The chemical problem at this site is how to cover an exposed patch of aromatic and aliphatic side chains, spread over β-strands and a loop, when acidic and basic groups lie around its edge. The target is an FHA domain-containing protein from Gammaproteobacteria, possibly one domain of a longer chain, and the binder is a 121-residue nanobody. All structures and binding effects described here are computed estimates, which only experiments could confirm.

Target sequence: MAEGSLCPILELRCQGKVLGRYSLEPFHSLSIGRDPGNPIVVNDPAISRHHAEIFTLSTQRRDVVIKDLGSTNGTRVRGQRIERQILEIGDVIQLGSHELVLVRS

Starting nanobody: EVQLVESGGGLVQPGGSLRLSCAASGSISSIILSAWYRQAPGKGRELVAGIFKDGIIGYADSVKGRFTISRDNAKNTLYLQMNSLRPEDTAVYYCAFLITYRGSGRQRKYWGQGTLVTVSS

This is the structural model for those sequences.
Amino acid sequence: MAEGSLCPILELRCQGKVLGRYSLEPFHSLSIGRDPGNPIVVNDPAISRHHAEIFTLSTQRRDVVIKDLGSTNGTRVRGQRIERQILEIGDVIQLGSHELVLVRS
Amino acid sequence: EVQLVESGGGLVQPGGSLRLSCAASGSISSIILSAWYRQAPGKGRELVAGIFKDGIIGYADSVKGRFTISRDNAKNTLYLQMNSLRPEDTAVYYCAFLITYRGSGRQRKYWGQGTLVTVSS
């Protein structure tokens, strides 16, 4: 992996409090939703059971993609409802009253 | 079990073209991601291009406009058309498939053995 010592992570936050941290593995995906079977569980009434999915091709810039899975309320990045979005460090994914933030570990 | 076999590498002059192929065989279920990576001497493995299962394609900035990734789903074959090759494209190129199996939710990563591309006069 090109950037193993500084692999990005996702931080799940609510009202500024970090509720969880999720490592991004190269060539891997993590689904997001209210369903307890998701690797990233967001317990929020505004969030679909199978809401979105993050695909990581590598840990380098522009290789992490979020995709909305046909959610009821949509997925927002940088204030915009998206179907698909390349994520960069610092991007905030809006998930009801929660946020997923892509940060360096 | 899935086996990936790359072909199409070789020696080519700067400005030339090569087409890489990656044939997948075995117990292929749902392909989530398929991609080409490369590793130059002394460097880490880096993404070149990838295709998500819904057909969205991503390219590394260094190859955008010069390389084209494509997939033949009927043959389970992934391709990389490399045009306008430069010496910095010299690397071992690896194909990779990320596959899920119905019912388990587990993902498995499969890598080929690699095919060498050398761009030199």
């Amino acid at each position: 992996m090109a950037e193993g010592s500084l692999c990005p992570i996702l931080e799940l936050r609510c009202q500024g409090k970090v509720l969880g941290r999720y490592s991004l593995e190269p060539f891997h995906s993590l689904s997001i939703g209210r369903d307890p079977g998701n690797p990233i569980v967001v317990n929020d009434p505004a969030i679909s059971r199978h809401h979105a999915e993050i695909f990581t091709l590598s840990t380098q810039r522009r290789d992490v993609v979020i995709k909305d899975l046909g959610s009821t309320n949509g997925t927002r990045v940088r204030g915009q409802r998206i179907e698909r979005q390349i994520l960069e460090i610092g991007d905030v994914i809006q998930l009801g009253s929660h946020e997923l933030v892509l940060v360096r570990s | 079990e899935v086996q990936l076999v790359e072909s199409g590498g070789g020696l080519v002059q700067p400005g030339g073209s090569l087409r890489l192929s990656c044939a997948a065989s075995g117990s292929i279920s749902s392909i989530i991601l398929s991609a080409w990576y490369r590793q130059a001497p002394g460097k880490g493995r880096e993404l070149v291009a990838g295709i998500f299962k819904d057909g969205i394609i991503g390219y590394a900035d260094s190859v955008k406009g010069r390389f084209t990734i494509s997939r033949d789903n009927a043959k389970n074959t992934l391709y990389l058309q490399m045009n306008s090759l430069r010496p910095e494209d010299t690397a071992v190129y690896y194909c990779a498939f990320l596959i899920t199996y119905r019912g388990s939710g587990r993902q498995r990563k499969y890598w080929g053995q690699g095919t060498l591309v050398t761009v030199s006069s």

Numbering runs sequentially along each chain, without an antibody scheme. In the starting model, CDR1, CDR2 and nearby framework residues cover the target's Phe27, Phe55 and Leu57. CDR2 also reaches the target's Lys67 and Arg84, while CDR3 lies along its Pro26 to Ser29. Each step makes substitutions in the reference, the best nanobody so far, and is judged against it.

Step 1 changes leucine 33 to phenylalanine, and the modelled interface deteriorates sharply. In CDR1, the leucine nestles among the target's Phe27, Phe55 and Leu57, whereas the variant has no reliable pose. Both side chains are hydrophobic, so the likely difficulty is fitting a larger, rigid ring into that space.

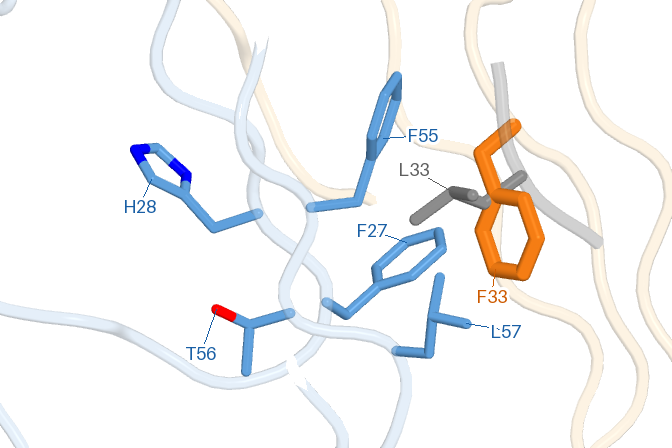
Leucine 33 to phenylalanine near the target's Phe27, Phe55 and Leu57, with the old side chain gray, the new one orange and target residues blue. Dashes in these pictures mark polar contacts in a single prediction; the text follows the consensus of the predictions, so the two can differ.

With lysine 109 to tryptophan, step 2 is predicted to bind much worse. This CDR3 lysine lies against the target's Phe27 and His28 and donates a hydrogen bond to the Pro26 backbone. No convincing complex forms with tryptophan, whose indole may be too bulky for a place occupied by a flexible chain.

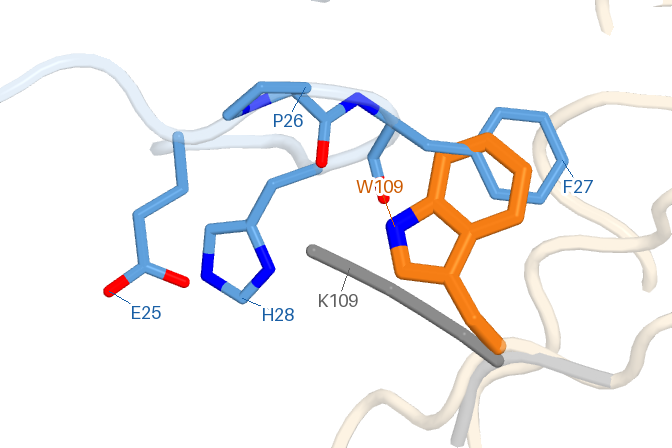
Lysine 109 to tryptophan, overlaid on the reference pose beside the target's Pro26, Phe27 and His28.

Step 3 combines aspartate 54 to serine, phenylalanine 97 to arginine and leucine 98 to lysine, and comes out behind in the prediction. The binder's Asp54 forms salt bridges with the target's Lys67 and Arg84, which serine cannot reproduce. The other substitutions put charges near the target's Phe27, which the binder's Leu98 covers and Phe97 only grazes. The new pose is uncertain, and the blame cannot be divided.

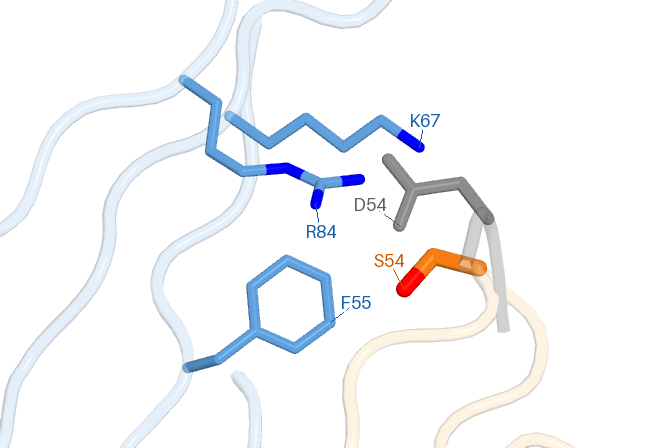
Aspartate 54 to serine beside the target's Lys67 and Arg84.

Phenylalanine 52 to arginine, in step 4, is far behind in the prediction. The CDR2 ring rests on the target's Phe55, Leu57 and Val65, and with arginine the binder finds no dependable placement. Burying a charge on this nonpolar surface is probably costly.

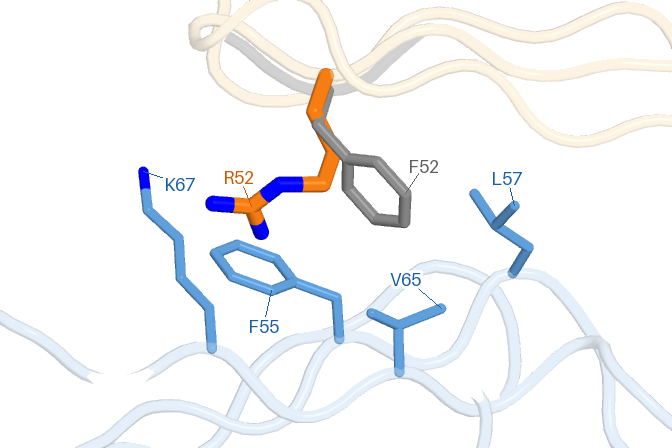
Phenylalanine 52 to arginine, overlaid on the reference pose by the target's Phe55, Leu57 and Val65.

Step 5, phenylalanine 97 to leucine, leaves the prediction about level. Either side chain only brushes the target's Phe27, suggesting a peripheral position. The binder's Lys109 loses its hydrogen bond to the target's Pro26 backbone with no evident net cost. The starting design remains the reference.

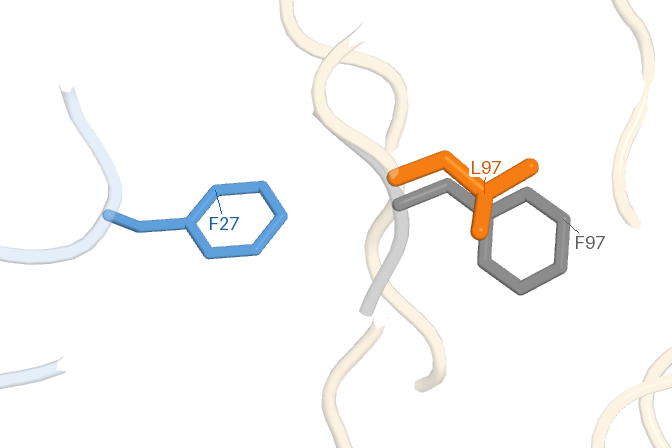
Phenylalanine 97 to leucine near the target's Phe27.

In step 6, isoleucine 56 to phenylalanine, the modelled interface improves. Both CDR2 side chains lie against the target's Arg84, so the partner is unchanged. A flat ring may suit arginine better, since it can stack on the guanidinium group and offers a cation–π interaction. This variant becomes the reference.

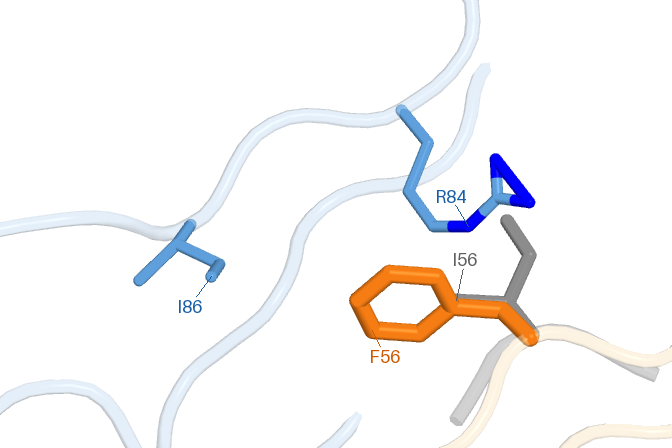
Isoleucine 56 to phenylalanine beside the target's Arg84 and Ile86.

Step 7 takes leucine 33 to glutamine and is predicted to bind far worse. In the current reference, the leucine touches the target's Phe27 and Leu57. Glutamine keeps Phe27 and hydrogen-bonds to the target's His28 backbone, but loses Leu57, while the binder's Leu47 picks up the target's Ser58. The new polar bond apparently cannot repay the lost hydrophobic fit.

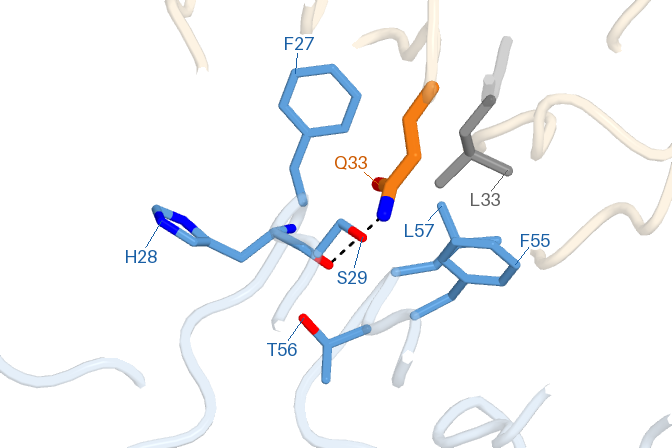
Leucine 33 to glutamine among the target's Phe27, His28 and Leu57.

Alanine 35 to glutamate, phenylalanine 52 to serine and serine 104 to glycine make up step 8, where the modelled interface deteriorates greatly. No trustworthy pose emerges. Glutamate puts a charge where the binder's Ala35 meets the target's Phe27, and serine removes the ring covering the target's Phe55, Leu57 and Val65. The binder's Ser104 has no lasting contact to lose, so the other substitutions are likelier causes, though neither is isolated.

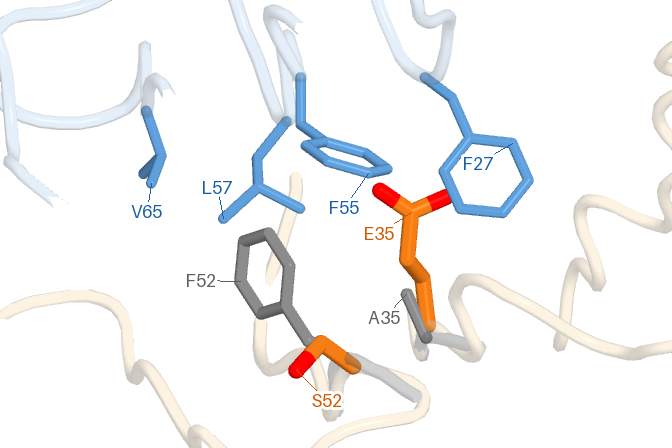
Phenylalanine 52 to serine and alanine 35 to glutamate, overlaid on the reference pose near the target's Phe27, Phe55 and Leu57.

Step 9, glycine 50 to alanine, comes out ahead in the prediction. Glycine makes no consistent contact from this CDR2 position, whereas the alanine methyl reaches the target's Leu57. It plausibly fills a small nonpolar gap. The reference now carries both Ala50 and Phe56.

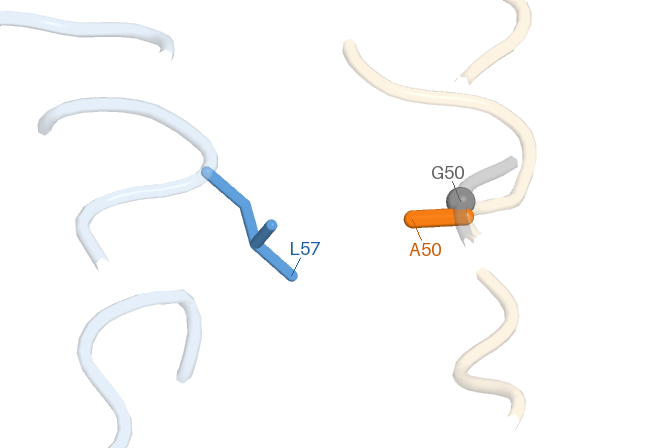
Glycine 50 to alanine beside the target's Leu57.

For leucine 33 to serine, step 10, predicted binding is much worse. The variant does not settle into a credible pose. Serine is probably too short and too polar to span the target's Phe27 and Leu57 as leucine does.

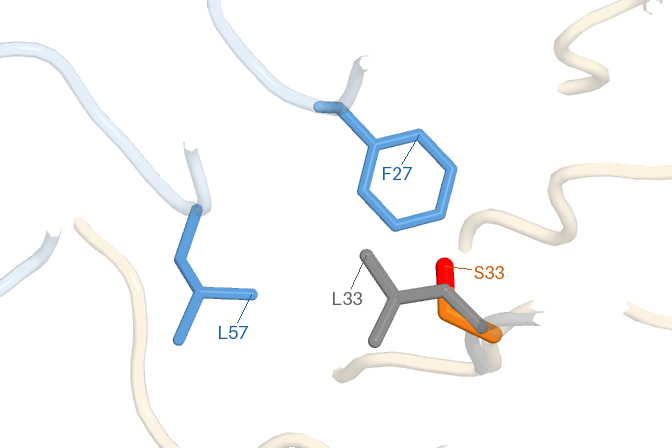
Leucine 33 to serine, overlaid on the reference pose by the target's Phe27 and Leu57.

Step 11 joins serine 34 to threonine, phenylalanine 52 to histidine and lysine 109 to aspartate, and falls well behind in the prediction. The binder's Ser34 has no regular partner, but histidine brings polarity to the surface formed by the target's Phe55, Leu57 and Val65. In this reference the binder's Lys109 also forms a salt bridge with the target's Glu25, which aspartate could repel. The pose is unreliable, and the effects cannot be separated.

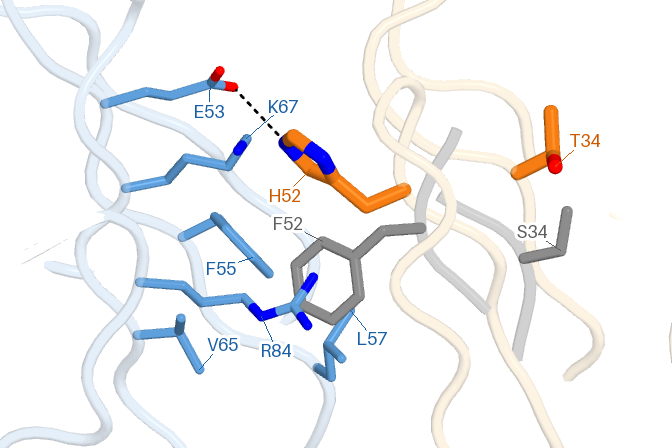
Phenylalanine 52 to histidine and serine 34 to threonine, with the target's Phe55, Leu57 and Val65.

Step 12 makes alanine 50 to glycine, glutamine 107 to asparagine and lysine 109 to threonine, and the modelled interface deteriorates severely. Glycine gives up the methyl against the target's Leu57. Asparagine may be too short for the hydrogen bonds that the binder's Gln107 makes to the target's His28 and Ser29, and threonine cannot form a salt bridge with the target's Glu25. With no firm pose and simultaneous changes, these remain possibilities.

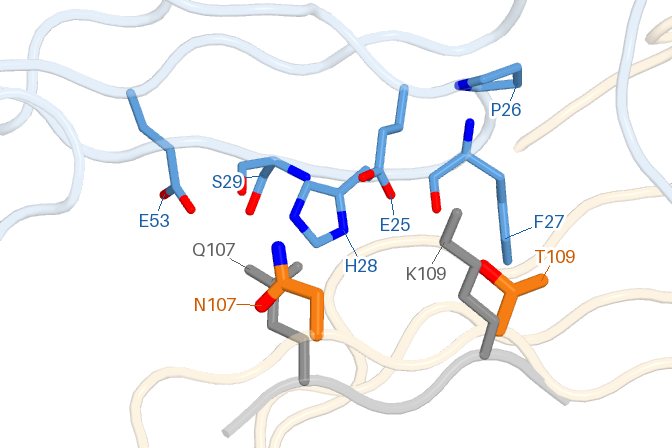
Lysine 109 to threonine and glutamine 107 to asparagine, overlaid on the reference pose along the target's Glu25, His28 and Ser29.

Together, leucine 33 to serine, aspartate 54 to tyrosine and phenylalanine 97 to tyrosine leave step 13 far behind in the prediction. The pose shifts. The binder's Tyr54 trades salt bridges for packing on the target's Phe55, Lys67 and Leu69 and a backbone hydrogen bond with Arg84, while its Tyr97 still only skims the target's Phe27. The binder's Lys53 pairs with the target's Glu53, but its Ser33, Ala50 and Tyr37 lose their packing or hydrogen bonding at the target's Leu57. Ser33 is already costly alone, so this says little about either tyrosine.

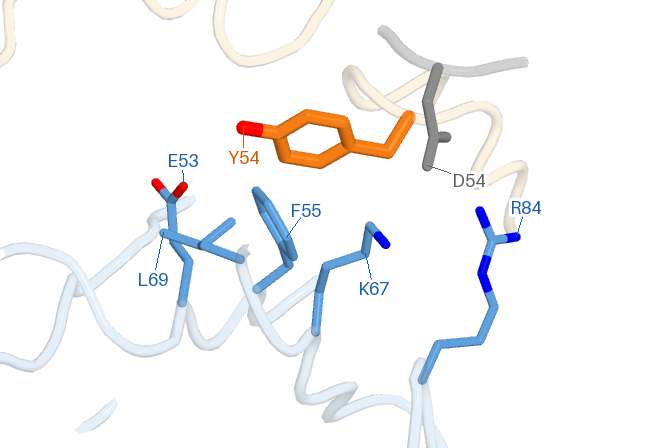
Aspartate 54 to tyrosine among the target's Phe55, Lys67, Leu69 and Arg84.

Step 14 combines serine 29 to proline, glycine 58 to lysine and lysine 109 to serine, and is predicted to bind better. Binder position 29, in CDR1, has no persistent contact before or after. Where glycine offered none, the binder's Lys58 in CDR2 lays its chain on the target's Leu57 and Ile86, hydrogen-bonds to the Arg62 backbone and forms a salt bridge with Asp63. The binder's Ser109 retains the target's Phe27 but gives up Glu25, Pro26 and His28, and its Gln107 gains packing on the target's Ser29. This step cannot apportion the credit, and all three substitutions enter the reference.

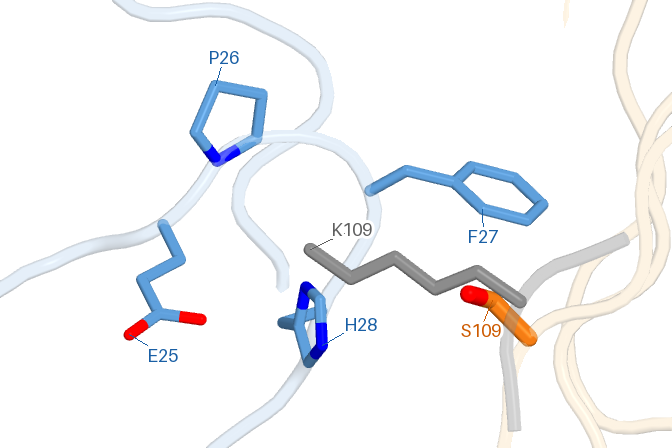
Lysine 109 to serine beside the target's Glu25, Pro26, Phe27 and His28.

When step 15 changes lysine 58 to alanine, the modelled interface deteriorates. Alanine hardly reaches the target's Leu57 and loses Ile86, Arg62 and Asp63. This isolates a contribution from the lysine, whose nonpolar stem and charged tip seem well matched to a hydrophobic edge beside an acid.

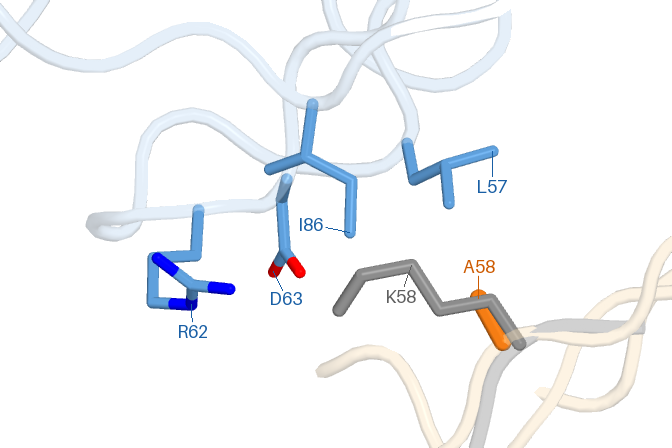
Lysine 58 to alanine near the target's Leu57, Arg62, Asp63 and Ile86.

Step 16 applies leucine 33 to glutamine to the updated reference, and it comes out far behind in the prediction. Glutamine again keeps the target's Phe27 and loses Leu57, this time with no hydrogen bond to His28. The gains elsewhere do not appear to make an amide tolerable here.

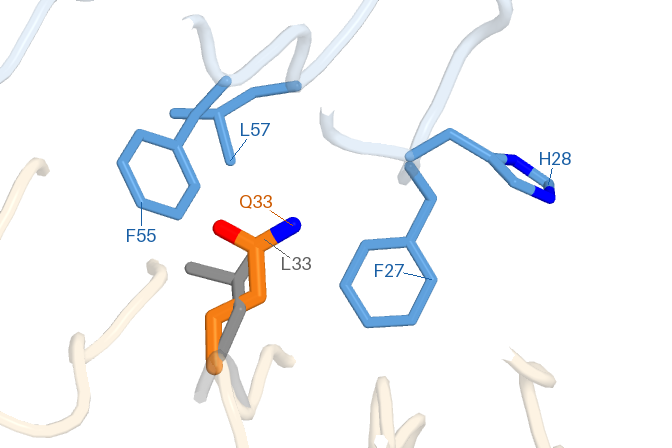
Leucine 33 to glutamine near the target's Phe27 and Leu57.

Phenylalanine 52 to valine, step 17, leaves predicted binding essentially unchanged. Valine keeps the target's Phe55 but loses Leu57 and Val65, and the binder's Gln107 loses its packing on the target's Ser29. The binder's Leu33 and Lys53 may compensate: both now touch the target's Phe55, and Lys53 forms a salt bridge with the target's Glu53. Set beside the arginine result, this suggests that nonpolar character matters more than a ring. The reference keeps phenylalanine.

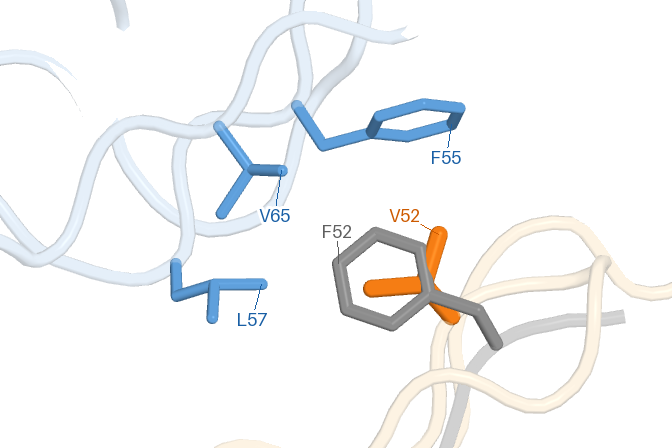
Phenylalanine 52 to valine by the target's Phe55, Leu57 and Val65.

Step 18, leucine 33 to proline, is predicted to bind worse. Proline meets the target's Phe55, as the binder's Leu98 now does, but gives up the target's Phe27 and Leu57. Although nonpolar, it probably lacks the reach of leucine, and it may also constrain the CDR1 backbone.

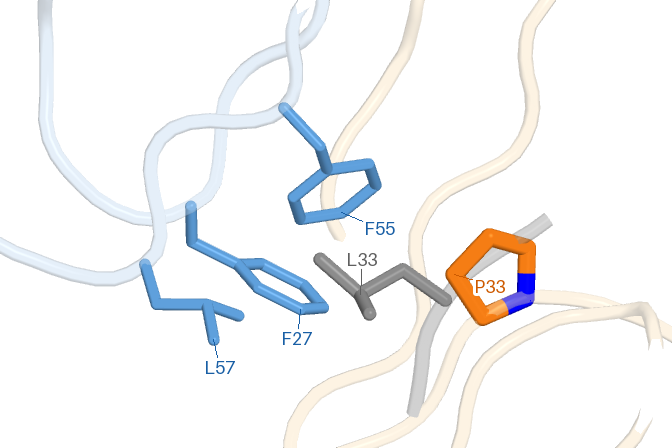
Leucine 33 to proline among the target's Phe27, Phe55 and Leu57.

With serine 109 to tyrosine, step 19 comes out behind in the prediction. Tyrosine keeps the target's Phe27, adds His28 and hydrogen-bonds to the Ser29 backbone. However, the binder's Leu98 loses the target's His28, and its Gln107 loses packing and a backbone hydrogen bond at the target's Ser29, gaining a hydrogen bond to the target's Glu53. The ring seems to displace useful neighbours, consistent with the tryptophan result.

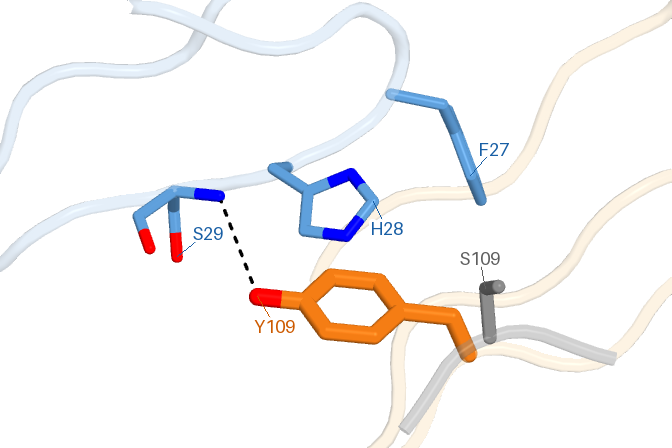
Serine 109 to tyrosine beside the target's Phe27, His28 and Ser29.

The best design overall is the reference from step 14, carrying Pro29, Ala50, Phe56, Lys58 and Ser109. It is predicted to bind far better than the starting nanobody, and its interface is modelled with confidence.

Final nanobody: EVQLVESGGGLVQPGGSLRLSCAASGSIPSIILSAWYRQAPGKGRELVAAIFKDGFIKYADSVKGRFTISRDNAKNTLYLQMNSLRPEDTAVYYCAFLITYRGSGRQRSYWGQGTLVTVSS

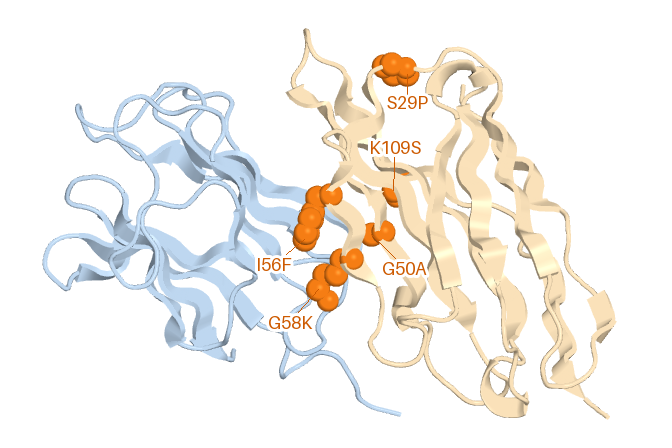
The whole final complex, with the target pale blue, the binder pale orange and side chains that differ from the start as orange spheres.

The predictions favor a binder that closely covers the target's Phe27, Phe55 and Leu57. Binder position 33 is best left as leucine, which bridges Phe27 and Leu57 and outperforms every replacement tried. Position 52 favors a nonpolar side chain, either phenylalanine or valine, and position 50 prefers alanine to glycine. The binder's Ile32, Ala35, Tyr37, Leu47, Ala96, Leu98 and Trp111 complete the cover, though none is tested alone.

At the rim, the predictions favor an aromatic ring at binder position 56 against the target's Arg84, and lysine at 58 reaching across the target's Leu57 and Ile86 to Asp63. The binder's Asp54, facing the target's Lys67 and Arg84, and its Gln107, bonded to the target's Ser29, are sensible to retain, although they are changed only in combinations. The computed results argue against polar or larger residues at binder position 33, a positive charge at 52, bulky aromatics at 109, and new contacts that come at the expense of the existing hydrophobic fit.